A minibinder for a Bifidobacterium nucleotide binding domain

Let us begin with the surface our binder covers. It is a mixed patch of helices, strands and loops, where hydrophobic side chains lie alongside charged ones, many of them acidic. It belongs to our target, a CobQ/CobB/MinD/ParA nucleotide binding domain-containing protein from Bifidobacterium.

Here is the target sequence: MIISVINLKGGSGKTTTAMALATAAARHNRNVSVLDTDPQGDATTWAGDAEDAGETLPFTVDSANIGKLKRLRKTMADDELVIIDCPPAGNVVDVACDVSDFVIVPATQGPFELSHALETAESLDAAGKPYALLLLKVENNKLAGNAVNLIRERGASVFDASVPKRVGMQKVIGHAFPSNLNGYEDVYSELEEVIA

And here is the starting minibinder, 72 residues long: MTLREELKEILKKYYDDNDKIIQAFDDAIEEYREESDDPNIDEIEELIQKAKEKLKKGKSLMVVEAIIAQIN

Predicted structure:
Amino acid sequence: MIISVINLKGGSGKTTTAMALATAAARHNRNVSVLDTDPQGDATTWAGDAEDAGETLPFTVDSANIGKLKRLRKTMADDELVIIDCPPAGNVVDVACDVSDFVIVPATQGPFELSHALETAESLDAAGKPYALLLLKVENNKLAGNAVNLIRERGASVFDASVPKRVGMQKVIGHAFPSNLNGYEDVYSELEEVIA
Amino acid sequence: MTLREELKEILKKYYDDNDKIIQAFDDAIEEYREESDDPNIDEIEELIQKAKEKLKKGKSLMVVEAIIAQIN
């Protein structure tokens, strides 16, 4: 199973989403790996910082280029869950989408970011690629539910689960996640229904 | 309009009523079977049955959309 985390606008929380979902999957005894395809290397840096702090991530993080992505189906284990952390732009995004079974599009509720996420959703839908938007940094459950319904009224796919806004989430960057995944447990439970 | 596009329109139209989605999926696949010689009809029906089971269990529409996206 190959999943890409994609948003064509930077600062969308895609690296955190990839790392949190990989953590959730590993805690459910999946054979999971993260491929970092972003030239900034945020996932690779996160994993390196955790190792330097003496912390062990329950999954591997490796860099990947277009060539590695094109060969991924031949080289991955049959039971492997691969999560691809994509850059905001470039040919590698197209290759990552092409090899993926499912695409996650994280977005905050700002009108600019939601508009860009919906544009990404339209492109994936036109390509017949299974996908869903994932709402991040949600203020409360009522606002999350309203936003989900509005997205569905526009014909876009979206997770029922959302990731709440929480003080201190930025402090997890560069560390292994604590037992509480800040709502990513519910996101993973929903995702498990797609990948099972 | 492809079958996949029709199923997506059903989800958009009835997004808050799983029983209406299930009935509309049944109507769409019955019509498609009668009007089409699609060699993949058995695979398509298996995917639609899987989608209906998720709807009956109250799973999210995201899961249903992911299943129907596999229909060509």

Every structure and every verdict on binding here comes from computation, with nothing measured.

At the outset, the binder's first helix reaches the target's D125 and G155. Its fourth helix sets M62 among the target's F102, A132, V158, F159, E190 and V194, and the preceding loop meets the target's D160, E190 and E193. Throughout, residues numbered above 100 are the target's, and the rest are the binder's. We compare each mutant with the parent sequence, meaning the best design so far, and carry a substitution forward only if it improves predicted binding.

1. What happens to predicted binding with K8R is that it goes down. In the first helix, K8 rests against the target's D125 and forms a salt bridge with it. Arginine does the same with a broader charged group, so the contacts do not explain the loss. We keep lysine.

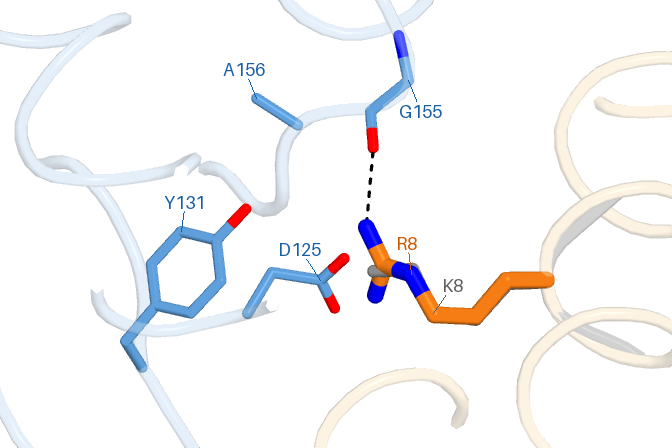
K8R is shown near the target's D125, with the old side chain in gray, the new one in orange and target residues in blue. Only one of the repeated predictions is pictured each time, with dashes for its possible hydrogen bonds; the description keeps to bonds found in a majority of the models.

2. In the presence of K54Y, modelled binding appears diminished. K54, in the third helix, forms a salt bridge with the target's E193, which the uncharged tyrosine only grazes. S60 also slips off D160, and M62 off V158, so the cost may extend beyond the missing charge pair. K54 stays.

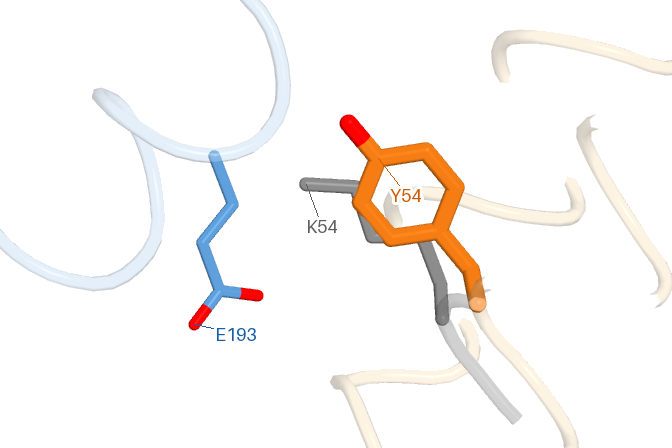
K54Y is shown beside the target's E193.

3. Were the binder to take on Q70H, the expected result would be an improvement in binding. Q70, in the fourth helix, has no lasting contact with the target, and histidine just brushes P130. A ring can sit favorably against proline, but so faint a contact is a thin explanation. H70 enters the parent sequence.

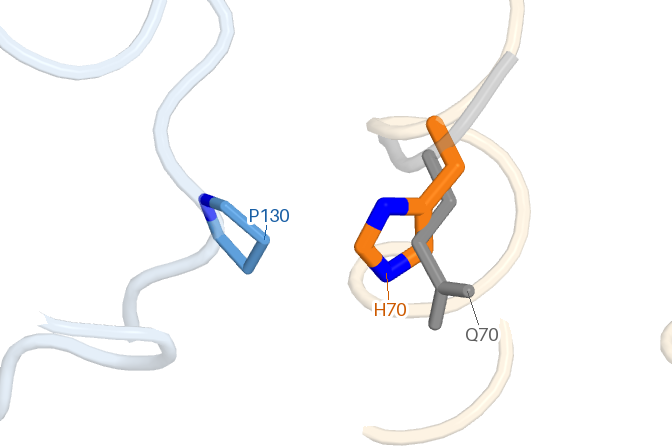
Q70H is shown with the target's P130.

4. Should M62H be adopted, the target is predicted to be held far more weakly. Methionine lies in a largely hydrophobic pocket. Histidine keeps part of that packing and adds a hydrogen bond to E190, but loses F102 and V194. Nearby, S60 gains a hydrogen bond to D160 and stops resting against E190. A rigid, polar ring probably suits this pocket poorly, and we keep methionine.

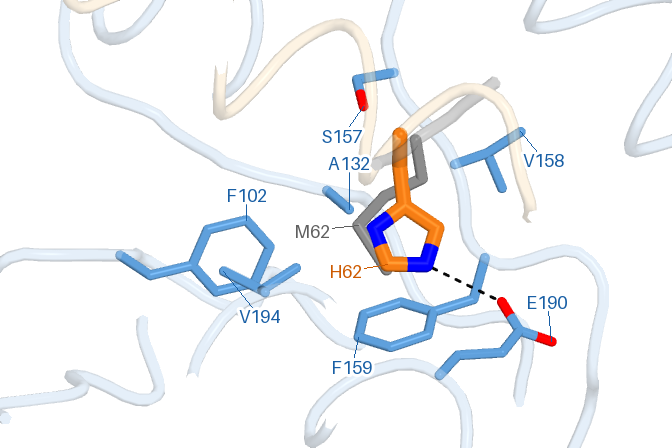
M62H is shown among the target's F102, A132, V158, F159, E190 and V194.

5. As a variant of the parent sequence, M62K is computed to be a much weaker binder. Where methionine has a defined seat, the lysine mutant cannot be placed reliably, so we have no new contacts to read. Both side chains are long and flexible, which suggests that the trouble is burying a charge. The parent sequence stands.

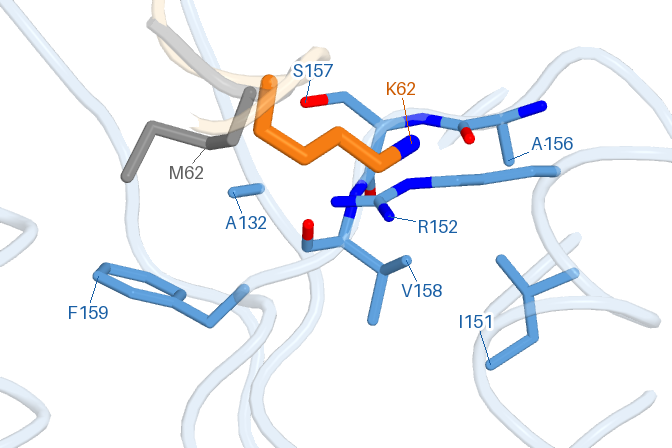
M62K, laid onto the earlier design's pose, is shown with the target's A132, S157, V158 and F159.

6. The S60H mutant is predicted to bind the target about as well as the parent sequence. From the loop before the fourth helix, serine touches D160 and E190 and hydrogen bonds to E190. Histidine bonds to D160 instead and also reaches E193, while K54 and K59 lose their salt bridges to E193. Gains and losses may cancel, and serine stays.

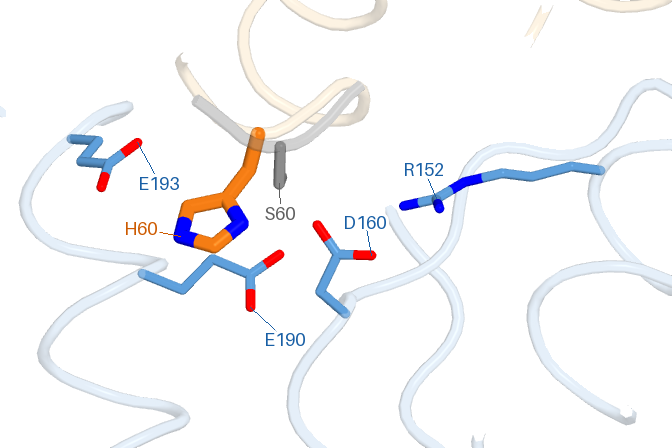
S60H is shown with the target's D160, E190 and E193.

7. With E65N, what happens to computed binding is that it goes up. Glutamate and asparagine both lie against the target's S157 from the fourth helix, so no new contact accounts for the gain. One possibility is that shedding a negative charge helps near a surface with so many acids. We carry N65 forward alongside H70.

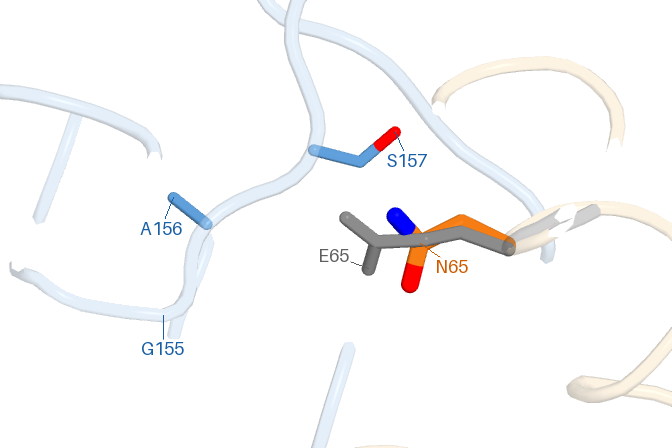
E65N is shown beside the target's G155, A156 and S157.

8. In the presence of M62K, now on the parent sequence carrying N65, predicted binding appears greatly diminished. Again methionine's packing gives way to a complex with no dependable arrangement. The gain one helical turn away evidently does not rescue lysine, and we set it aside.

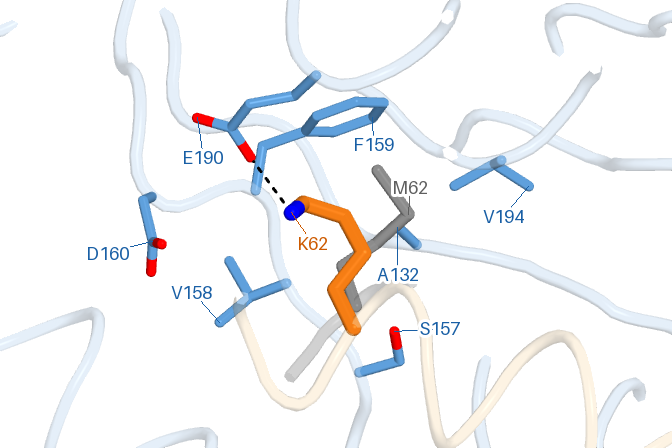
M62K is shown with the target's A132, V158, F159, E190 and V194.

9. Were the binder to take on A69K, we would expect a large loss of binding. This fourth-helix alanine sits against the target's P130. Lysine keeps that contact, reaches K129 and even forms a salt bridge with D125, but the binder's A66 comes away from F102. The longer side chain may keep the helix from lying close, at a cost the salt bridge cannot repay. Alanine remains.

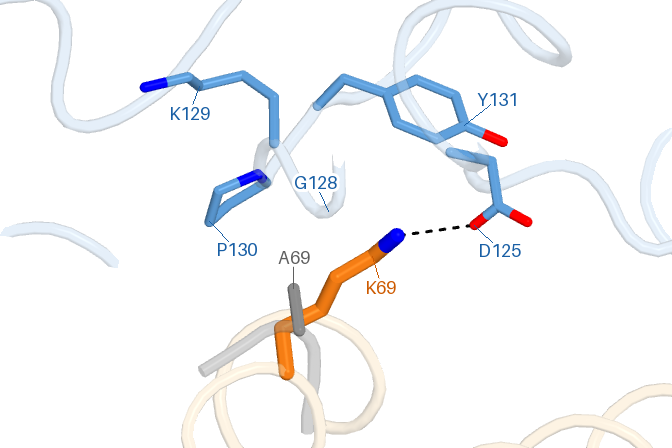
A69K is shown with the target's D125, K129 and P130.

10. Should L61E be adopted, the modelled hold on the target becomes far weaker. Leucine, early in the fourth helix, leans on the target's R152. You might expect glutamate to pair with that arginine, yet it hardly makes contact. Elsewhere, Y15 leaves N149 and shifts its hydrogen bond from E153 to R152, K12 trades G155 for the backbone of E153, and H70 settles against P130. R152 seems to serve better as a surface for nonpolar packing than as a charge partner here, and we keep leucine.

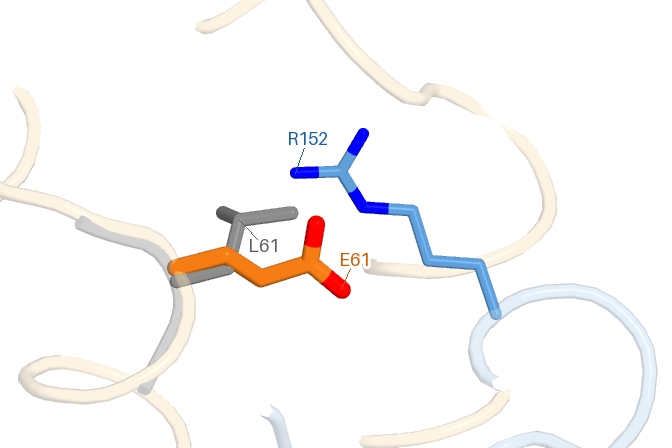
L61E is shown beside the target's R152.

11. As a variant of the parent sequence, Y15G is predicted to be about as effective a binder. This loop tyrosine lies across N149, R152 and E153 and hydrogen bonds to E153, whereas glycine maintains none of these contacts. They apparently add little on balance, however convincing they look. With no gain to adopt, Y15 stays.

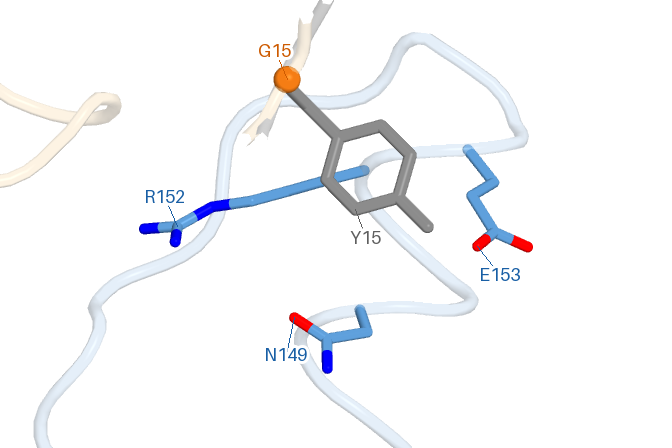
Y15G is shown with the target's N149, R152 and E153.

12. The R4H mutant is computed to bind the target about as well as the parent sequence. R4, in the first helix, only skims D125, A126 and G128, and histidine skims D125 alone. There is probably little to lose at this edge of the interface. We leave R4 in place.

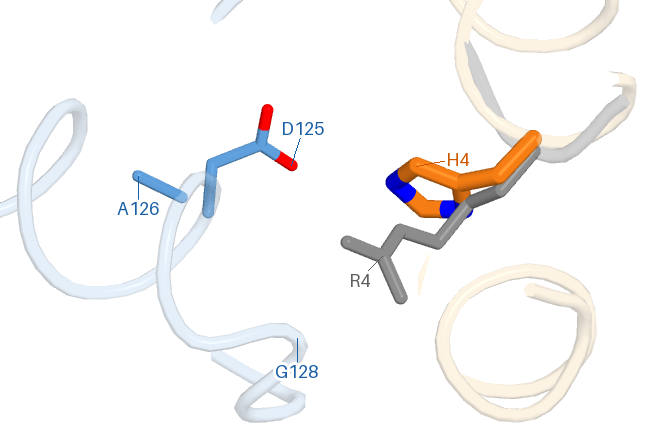
R4H is shown near the target's D125, A126 and G128.

13. What happens to modelled binding with M62I is that it rises. Isoleucine gives up F102 but retains A132, V158, F159, E190 and V194. Around it, V63 comes against V194 and S60 gains a backbone hydrogen bond to E193, although S60 leaves D160 and the salt bridges from K54 and K59 to E193 disappear. A compact, branched hydrophobic side chain may seat this whole segment better. I62 joins N65 and H70 in the parent sequence.

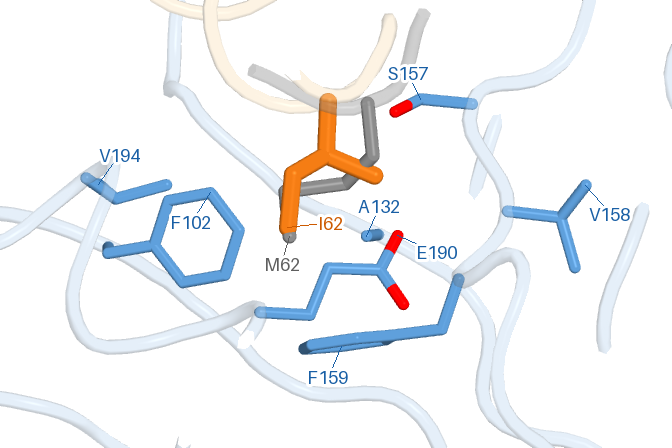
M62I is shown among the target's F102, A132, V158, F159, E190 and V194.

14. In the presence of S60R, computed binding appears reduced. Arginine preserves the backbone hydrogen bond to E193 and adds packing and a salt bridge there, while H70 meets P130. What goes missing is serine's hydrogen bond to E190. Histidine gave that up without penalty in an earlier parent sequence, but bonded to D160 instead, so perhaps a salt bridge to E193 is a poorer replacement. We retain serine.

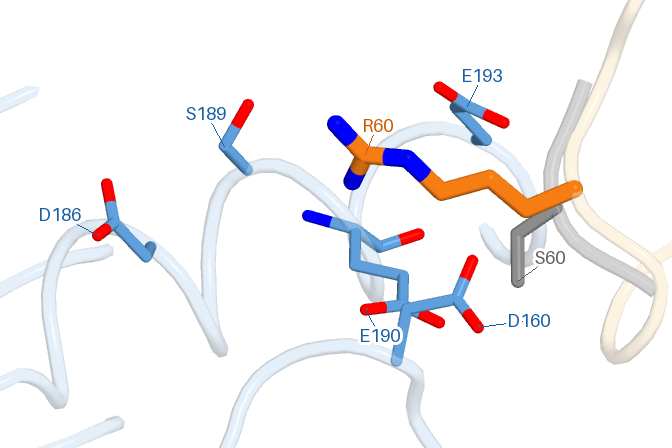
S60R is shown with the target's D160, E190 and E193.

15. Were the binder to take on I62A, the predicted result would be a severe loss of binding. Alanine scarcely reaches the pocket walls that isoleucine presses against, presumably leaving a gap. The K54 and K59 salt bridges return and S60 touches D160 again, but its backbone hydrogen bond to E193 is gone. I62 stays.

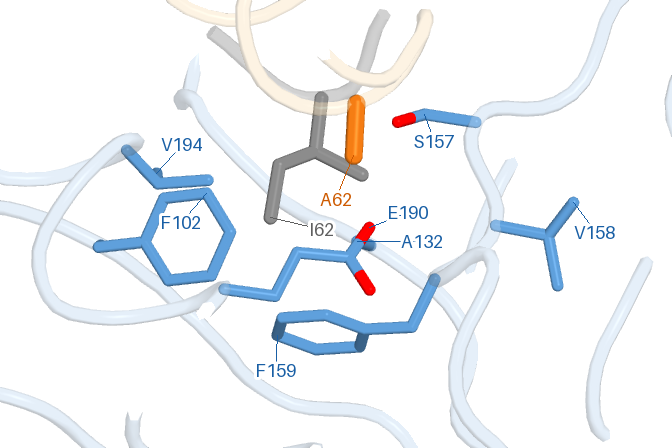
I62A is shown with the target's A132, S157, V158, F159, E190 and V194.

16. Should I62F be adopted, we expect the target to be held much more weakly. Isoleucine's defined packing is replaced by a placement too uncertain to interpret. Since phenylalanine is also hydrophobic, the likely difficulty is fitting its large, flat ring. The parent sequence is unchanged.

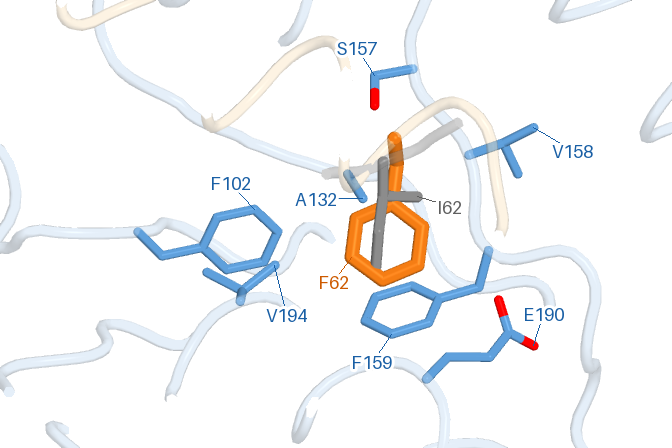
I62F is shown with the target's F102, A132, V158, F159 and V194.

17. As a variant of the parent sequence, I62T is a weaker binder in the prediction. Threonine touches F102 and F159 and hydrogen bonds to E190 and the backbone of V158, but loses A132 and V194. K59 regains its salt bridge, while V63 leaves V194 and S60 loses its backbone bond to E193. Threonine branches as isoleucine does, which may soften the loss relative to alanine, but its polar contacts seem not to replace the hydrophobic ones. We keep isoleucine.

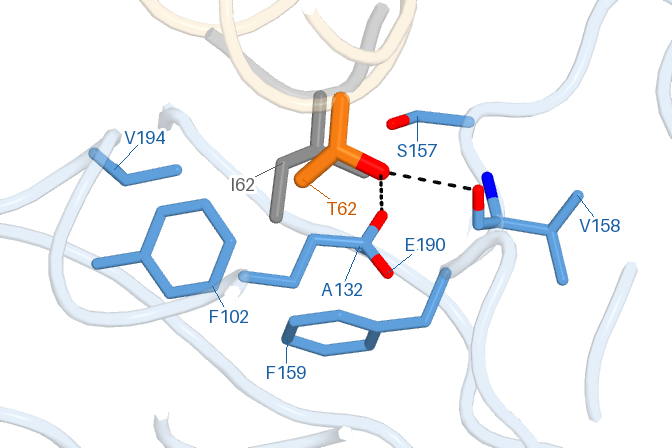
I62T is shown with the target's F102, V158, F159 and E190.

18. The I62S mutant is predicted to bind the target far worse. Serine exchanges all of isoleucine's packing for a hydrogen bond to E190. The K54 and K59 salt bridges reappear, and S60 bonds to D160 while losing its backbone bond to E193. Serine lacks threonine's methyl group, and its larger loss again suggests that the pocket needs nonpolar bulk. I62 remains.

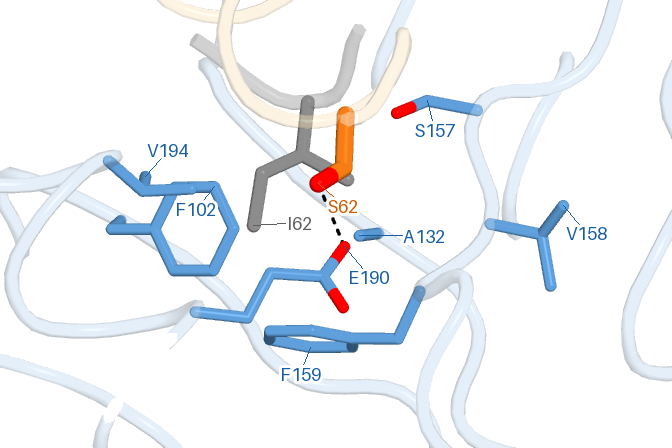
I62S is shown with the target's A132, V158, F159, E190 and V194.

Our best design therefore carries Q70H, E65N and M62I. It is predicted to bind far better than the starting design, and its interface is modelled with confidence.

Here is its sequence: MTLREELKEILKKYYDDNDKIIQAFDDAIEEYREESDDPNIDEIEELIQKAKEKLKKGKSLIVVNAIIAHIN

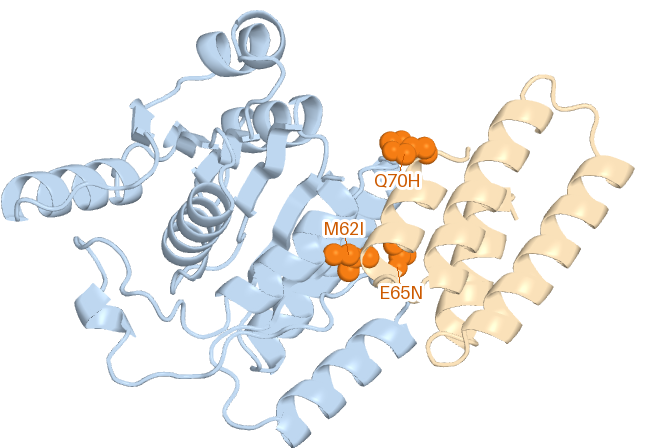
The whole final complex is shown with the target in pale blue, the binder in pale orange and the side chains of I62, N65 and H70 as orange spheres.

So what does this target want from a binder? Above all, the predictions favor a medium-sized hydrophobic side chain at binder position 62, against the target's A132, V158, F159, E190 and V194. Isoleucine does best among those tried, followed by methionine, while small, polar, charged and aromatic replacements all fall short. Along the same helix, they favor leucine over glutamate at 61 against R152, and a small alanine over lysine at 69 against P130. They also prefer a neutral asparagine at 65 and histidine at 70, for reasons the contacts leave open.

Around that helix, the predictions support lysine at 8 and 54, and serine or histidine over arginine at 60, while positions 4 and 15 tolerate the substitutions tried. The trade to avoid is giving up close hydrophobic packing for an extra salt bridge or hydrogen bond, because on this surface it repeatedly lowers predicted binding.